The target was small ribosomal subunit protein bS16, from the Parcubacteria group.

Target sequence: MLKIRFQRVGRKNQPHFRLVLTESTSSAKKKAKEILGFYDPVKKTSNVDPDRVKYWIDRGAQPSSTAHNFLVTKKVIEAKKIPVHKKAKPKEQVSTHNPQAAQPATPSPTA

Starting antibody Fv, with heavy chain (HC) and light chain (LC) each numbered sequentially: VH: QVQLQQSRAELARPGASVKMSCKASGYTFTYSYDQWVKQRPGQALEWIGYISTHSGTVKNNQKFKDKATLTADKSSSTAYMQLSSLTSDDSAVYYCARNYYTLDYWGQGTTLTVSS VL: DIVLTQSPAILSVTPGDSVSLSCRASQSVLFVLHWYQQRSHESPRLLITYANERESGIPSRFSGNGSGTDFTLNINSVETEDFGMYFCQQSFQTPYTFGGGTKLEIK

Structure prediction before any mutation:
């Protein structure tokens, strides 16, 4: 089963996140099958490859709750956000400022 | 078995236009990106731009905005780059390459020579 | 535009030596920095993605590290097939840019 989730990278002083495609049986530590985007929580910058995300979702990849909400925010998918059980938004959610994505076309795949 | 096959070398006069092709095989062409890179002899690589093979959306390096036109044909799995108003500075090898964040597979290059 | 400055411009080494090639970005590119090899008269070949991920089929003597603005490509025990040009490239933001390259040559 393929999953789309965030993977933490970088050092203690500059944590960064990758949005990755992984198999559910893979170790969470390493070797993503594909890197789909990035997020810097300090500078509030992010980017995602919308065509590749849609491609994998159409093929049954399951986003984590955090990845799902990120993809809704970036308008890669149209859906309702999944509520988190805390009363405040997770700090890892990018919602305030996104980098200038290479603005790839985000139309639906012609699956 | 991913392969990008580029069109043959071109010889052109100043002021002309040329259109190069990049035919993809061994992967799903739609839902990808085709990128173009210029390299003059003995020099570094220069990014021209990319085209989404799904939507046709193009992003150009501003330096090439009026020089290079990127298109793609889903039915033939082929990307194209047209260079216009050629000058001797356009003499270079031009590569096409696959993907959005990385250039994981490259064509063999098309050499363009612009001479009077 | 994000400028990538590679150093040194030329590395002259004997096979078996270990080397480090530097790439410095004019502003942070996070981890979105990639390394390519180009042998004479060949297309570039992707070696390392996202600062430190070795591509399939790339020998383990190649490794990368760094983030932000400072990145390094390491080649442990250079082999004769490793001579050629090495470029870094950022895809953090458009226009994507390449470094000027480091030529690895036989001493």
């Amino acid at each position: 089963m393929l999953k789309i989730r965030f993977q933490r990278v970088g050092r203690k002083n500059q944590p960064h996140f990758r949005l990755v495609l992984t198999e559910s049986t893979s170790s969470a530590k390493k070797k993503a099958k594909e890197i789909l985007g990035f997020y810097d929580p300090v500078k509030k910058t992010s980017n995602v490859d919308p065509d590749r995300v849609k491609y994998w979702i159409d093929r049954g990849a399951q986003p984590s709750s955090t990845a799902h909400n990120f993809l809704v925010t970036k308008k890669v998918i149209e859906a309702k956000k999944i509520p988190v059980h805390k009363k405040a938004k997770p700090k890892e959610q990018v919602s305030t400022h996104n980098p200038q994505a290479a603005q790839p076309a985000t139309p639906s795949p012609t699956a | 078995q991913v392969q990008l096959q580029q069109s043959r070398a071109e010889l052109a006069r100043p002021g002309a236009s040329v259109k190069m092709s990049c035919k993809a095989s061994g992967y799903t062409f739609t839902y990808s990106y085709d990128q173009w890179v210029k390299q003059r002899p003995g020099q570094a690589l220069e990014w021209i731009g990319y085209i989404s093979t799904h939507s046709g959306t193009v992003k150009n390096n501003q330096k090439f905005k009026d020089k290079a036109t990127l298109t793609a044909d889903k039915s033939s799995s082929t990307a194209y780059m047209q260079l216009s108003s050629l000058t001797s500075d356009d003499s270079a090898v031009y590569y096409c390459a696959r993907n959005y964040y990385t250039l994981d597979y490259w064509g063999q290059g098309t050499t363009l020579t612009v001479s009077s | 535009d994000i400028v990538l400055t590679q150093s040194p411009a030329i590395l002259s080494v004997t096979p078996g030596d270990s080397v480090s090639l530097s790439c410095r970005a004019s502003q942070s590119v996070l981890f979105v920095l990639h390394w390519y090899q180009q042998r004479s008269h060949e297309s570039p070949r992707l070696l390392i993605t996202y600062a430190n991920e070795r591509e399939s089929g790339i020998p383990s003597r190649f490794s990368g590290n760094g983030s932000g603005t400072d990145f390094t490509l390491n080649i442990n025990s250079v082999e004769t097939e490793d001579f050629g040009m090495y470029f870094c490239q950022q895809s953090f933001q458009t226009p994507y840019t390449f470094g000027g390259g480091t030529k690895l040559e036989i001493k």

Every structure and binding outcome here was predicted, and none was measured.

The first mutant combined HC Y31D, HC Y100F and LC F92N. The old side chains had rested against the target's Y55, D49 and F38, respectively. Predicted affinity after these swaps turned out lower. No reliable pose emerged, so we could only infer a reason: two aromatic contacts had been handed to small polar residues, which may have covered the surface less well.

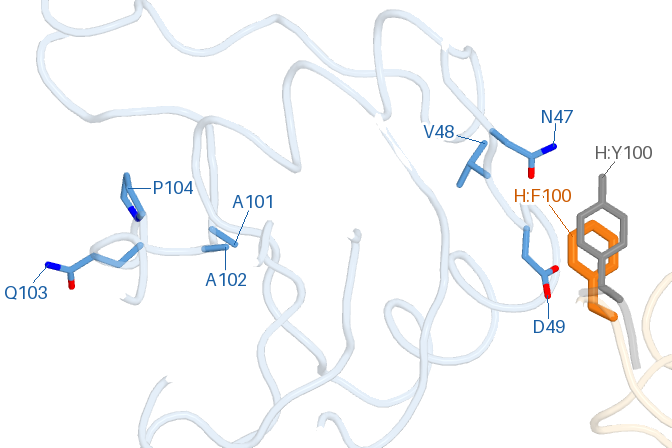
HC Y100F near target N47, V48 and D49, with the old side chain gray, the new one orange and target residues blue. These views use one predicted model apiece and draw its polar contacts as dashes; the text goes by what most predictions agree on, which may be fewer bonds.

Next came HC Y31S, Y33F and Y50W. HC Y31 had touched target Y55, HC Y33 had hydrogen-bonded to target D49 and leaned on D51, and HC Y50 had no lasting contact. Modelled binding was far worse than that of the running best, still the starting design. The complex could not be placed with confidence. Phenylalanine lacks the hydroxyl needed to bond to D49, one plausible cost among the three swaps.

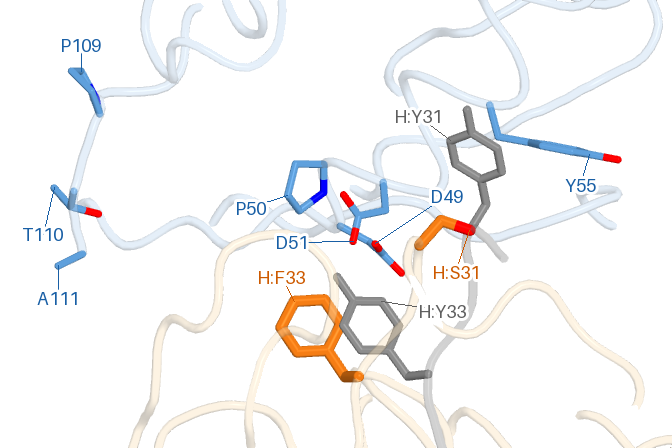
HC Y31S and Y33F near target D49, D51 and Y55.

We then saw HC Y100T with LC L30Q. The tyrosine had sat against target D49, and the leucine against target H16, F38 and D40. Relative to the running best, the pair greatly weakened the predicted association. The pose was again uncertain, though a polar glutamine may have been a poor substitute for leucine beside the ring of F38.

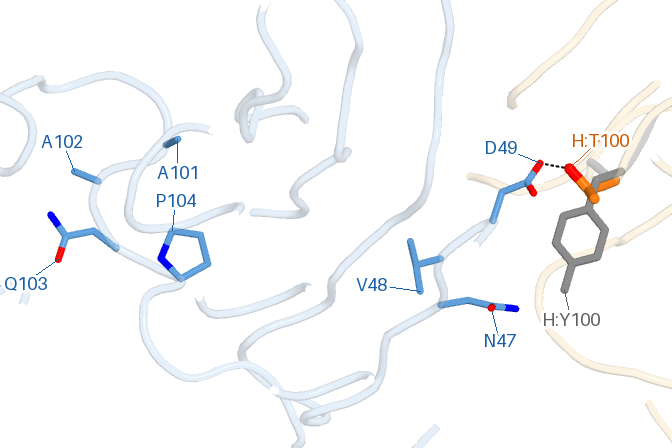
HC Y100T near target N47, V48 and D49.

HC Y33R and Y100V replaced two tyrosines that both met target D49, the first through a hydrogen bond. Computed affinity came out essentially unchanged, and the starting design stayed. HC R33 formed a salt bridge with D49, and HC V100 touched target R52. The pose shifted, and HC Y101 gained a backbone bond to target L36 but lost one to V48. Arginine suited the acidic partner, but gains and losses apparently cancelled.

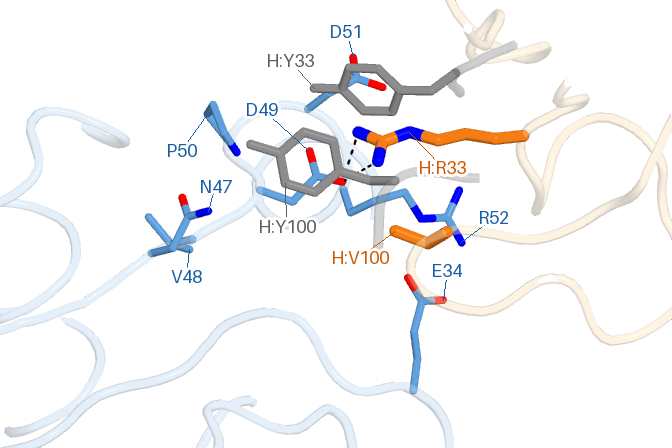
HC Y100V and Y33R near target D49, D51 and R52.

Another mutant carried HC Y31F and Y33S, at the positions that had met target Y55 and target D49 and D51, respectively. Its predicted binding was worse than that of the running best, with no dependable pose. Serine kept a hydroxyl, but was probably too short to deliver it to D49.

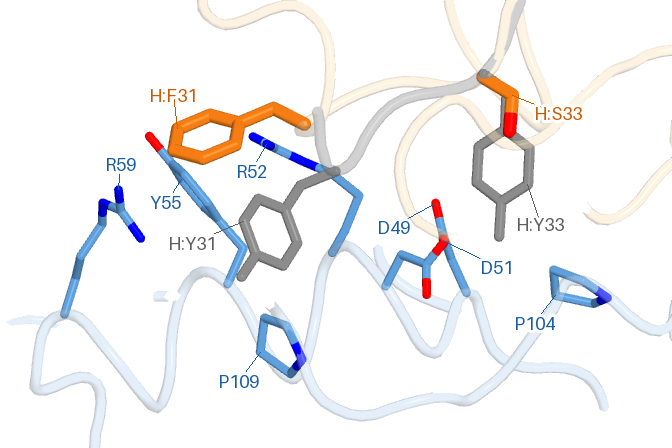
HC Y31F and Y33S, laid onto the earlier design's pose, near target D49, D51 and Y55.

HC Y31L and Y33F revisited those same contacts with the target's helical Y55 and neighboring aspartates. Against the running best, they sharply weakened the modelled association, and the pose was unresolved. Both mutants containing HC F33 had now fared very badly, suggesting that D49 wanted a hydrogen-bond donor there, although that swap never came alone.

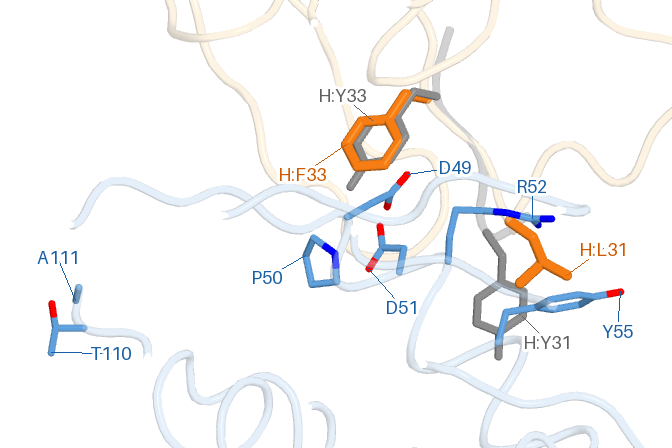
HC Y31L and Y33F near target D49, D51 and Y55.

Then came HC Y31G and Y101W. HC Y31 had lain against target Y55. HC Y101, in CDR-H3, had covered the target's strand residues G37, F38, N47 and D49, hydrogen-bonding to N47 and the V48 backbone. Predicted affinity turned out much higher, and this became the running best.

The glycine made no stable contact, while the tryptophan spread across target L36, G37, F38, N47, V48 and D49. The pose shifted: the LC S91 backbone bonded to target N47 and LC F92 reached T45 and S46, while LC F31 left V9, R18 and F38. The larger ring probably covered the strands more fully, though the two swaps shared the result.

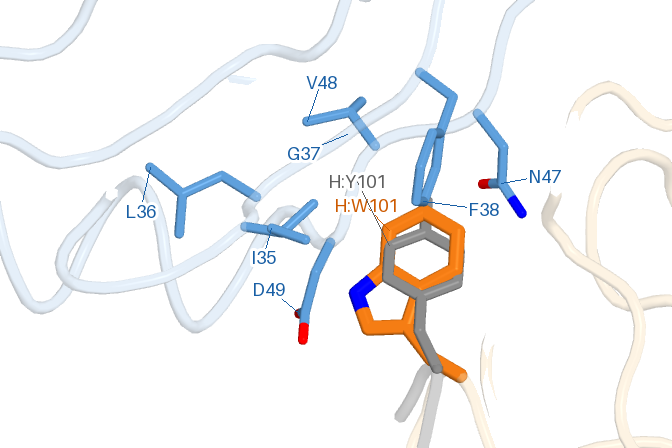
HC Y101W among target I35, L36, G37, F38, N47, V48 and D49.

On that background came HC T30S, HC Y100L and LC F31L. HC T30 had no regular partner, and LC F31 now touched target H16. HC Y100 lay along target N47 through P50, bonding to N47 and the V48 backbone. Computed binding was better than that of the running best, so all three were carried forward.

HC S30 remained free, HC L100 kept only target D49, and LC L31 met target V9, a natural hydrophobic partner. The HC G31 backbone bonded to target R52, and HC Y33 moved from D51 to R52. Smaller side chains may have let the loops settle against the target's helix despite the lost hydrogen bonds.

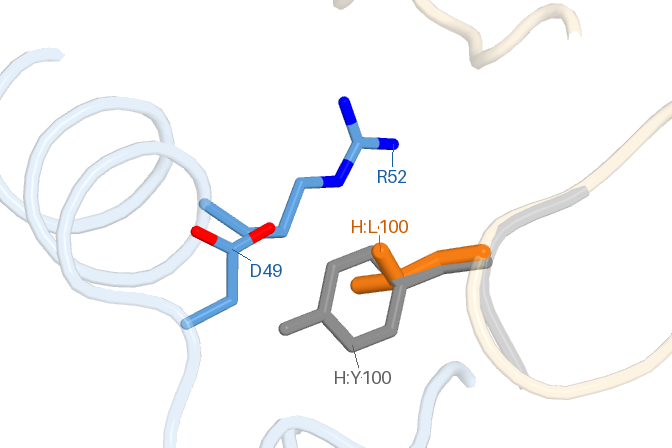
HC Y100L near target D49 and R52, with the old binder laid onto the new pose.

LC E53A and F92R were next. The glutamate had formed a salt bridge with target R18, and the phenylalanine had contacted target F38, T45, S46 and N47. Relative to the running best, these swaps greatly weakened the predicted association. The antibody adopted a different pose, with LC A53 grazing target P83 and LC R92 bonding through its backbone to target Q62, near the like-charged K3. Losing both a charge pair and an aromatic contact probably undid the original fit.

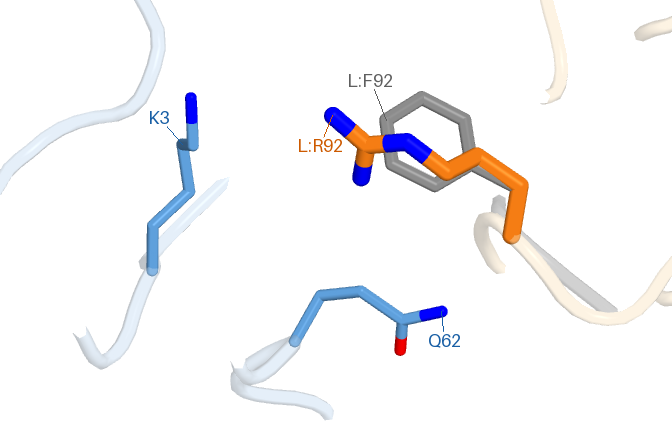
LC F92R near target K3 and Q62, with the old binder laid onto the new pose.

The following mutant paired HC S52N with LC T94Y. The serine had hydrogen-bonded to target D51, while the threonine had no consistent contact. Modelled affinity was higher, making this the running best. HC N52 only brushed D51, but HC T57 now rested against it, and LC Y94 reached target N47. The longer tyrosine plausibly added contact surface, although its share was not isolated.

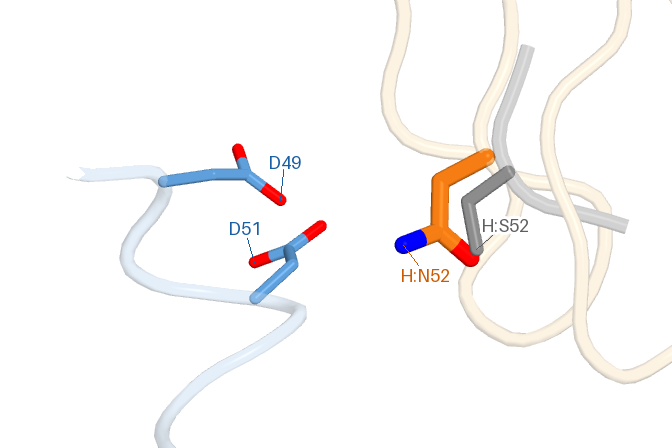
HC S52N near target D49 and D51.

LC S28Q, V32Y and Y94L changed residues that had skimmed target K43, nestled against F38 and touched N47, respectively. Predicted binding was far worse than that of the running best, and no trustworthy pose was found. Tyrosine may have been too bulky for the valine's place beside F38, and leucine may not have replaced the ring at N47.

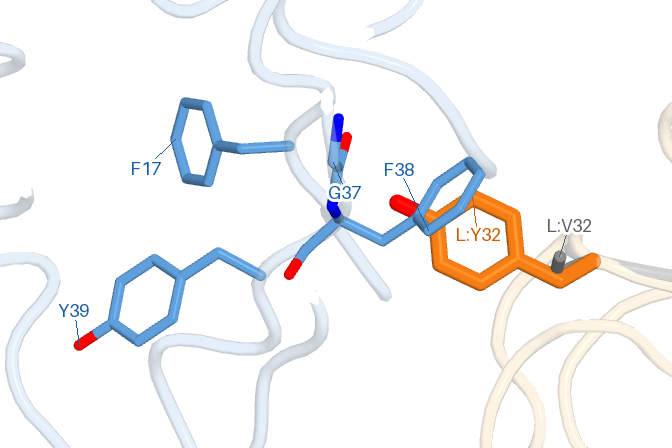
LC V32Y, laid onto the earlier design's pose, near target G37, F38 and Y39.

HC G31Y and T53Q altered a glycine whose backbone had bonded to target R52 and a threonine with no steady partner. The computed association was about the same as for the running best, which was retained. Neither new residue held on to the target. HC N52 gained a hydrogen bond to target D51, while HC Y33 lost R52 and HC W101 lost V48. This hinted that the earlier large gain had owed more to the tryptophan than to the glycine.

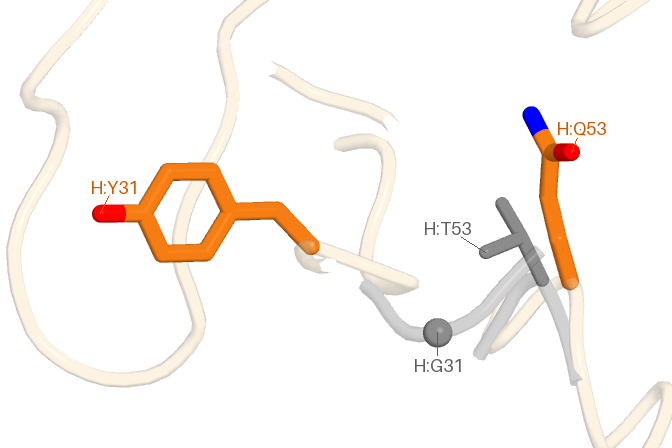
HC G31Y and T53Q, with the old binder laid onto the new pose and no target residue close enough to draw.

HC Y50N came with LC Y50D and S91D. The HC tyrosine had only grazed target D49, the LC tyrosine had lain across target R18, I35 and F38, and the serine's backbone had bonded to target N47. Predicted affinity turned out much lower, with the pose left in doubt. Aspartate might have paired with R18, but was probably ill suited to the hydrophobic I35 and F38.

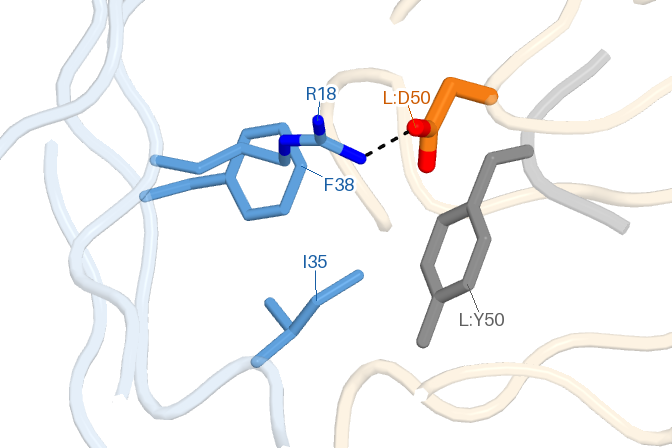
LC Y50D near target R18, I35 and F38.

HC Y50R and H54P replaced that light touch on target D49 and a contact with target Y55. Modelled binding was on par with that of the running best, so neither was kept. The arginine made a salt bridge with D49, but the proline found no partner, and the HC G31 bond to target R52 disappeared. Once more, a new charge pair seemed to be offset by losses nearby.

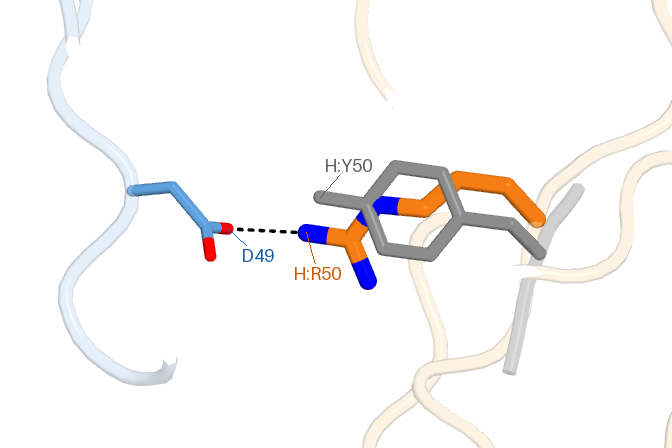
HC Y50R beside target D49.

HC S30T, L100Y and W101Y restored three starting residues. HC S30 had been free, HC L100 had touched target D49, and HC W101 had spanned target I35, L36, F38 and N47 through D49, bonding to the I35 backbone. Relative to the running best, the swaps greatly weakened the predicted association. HC T30 stayed free, and the tyrosines hydrogen-bonded to target N47 and the backbones of L36, V48 and D49. However, contacts with I35 and the helical D51, R52 and Y55 were lost. Those new bonds apparently could not replace the fit of leucine and tryptophan.

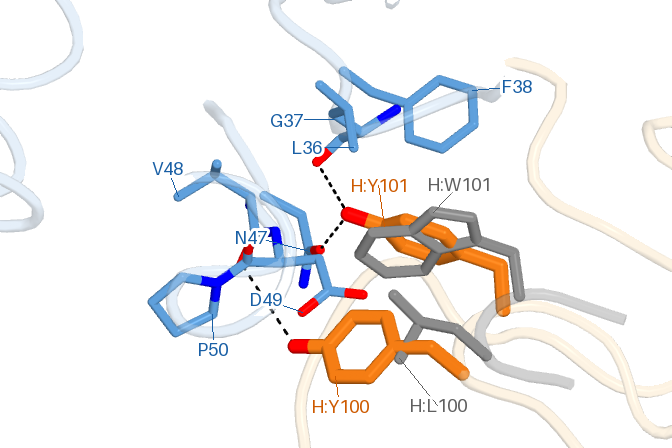
HC W101Y and L100Y near target L36, F38, N47, V48 and D49.

The overall best carried HC T30S, Y31G, S52N, Y100L and Y101W with LC F31L and T94Y. It was predicted to bind far better than the start, with a confidently modelled interface.

Its sequence: VH: QVQLQQSRAELARPGASVKMSCKASGYTFSGSYDQWVKQRPGQALEWIGYINTHSGTVKNNQKFKDKATLTADKSSSTAYMQLSSLTSDDSAVYYCARNLWTLDYWGQGTTLTVSS VL: DIVLTQSPAILSVTPGDSVSLSCRASQSVLLVLHWYQQRSHESPRLLITYANERESGIPSRFSGNGSGTDFTLNINSVETEDFGMYFCQQSFQYPYTFGGGTKLEIK

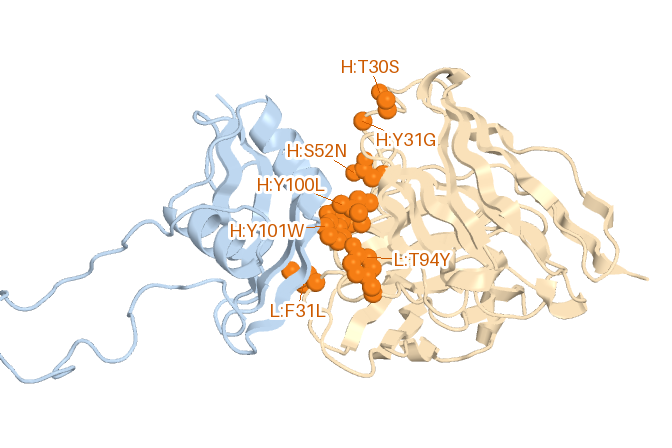
The whole final complex, with the target pale blue, the binder pale orange and side chains that differ from the start as orange spheres.

Taken together, the predictions favored broad nonpolar coverage of the target's strands, edged with polar contacts. At the center, they favored tryptophan at HC 101 beside leucine at HC 100. Around target F38, they favored the compact LC V32 and aromatics at LC 50 and 92, with leucines at LC 30 and 31 toward H16 and V9, and tyrosine at LC 94 against N47. Target D49 appeared to want a long hydrogen-bond donor at HC 33, D51 was served by the hydroxyls of HC S55 and T57, and R18 paired with LC E53.

The predictions argued against phenylalanine or serine at HC 33, extra bulk at LC 32, and polar or charged replacements for the LC residues around F38. Added salt bridges to D49 brought no net gain. Because the swaps always came in groups, each of these preferences remained an inference.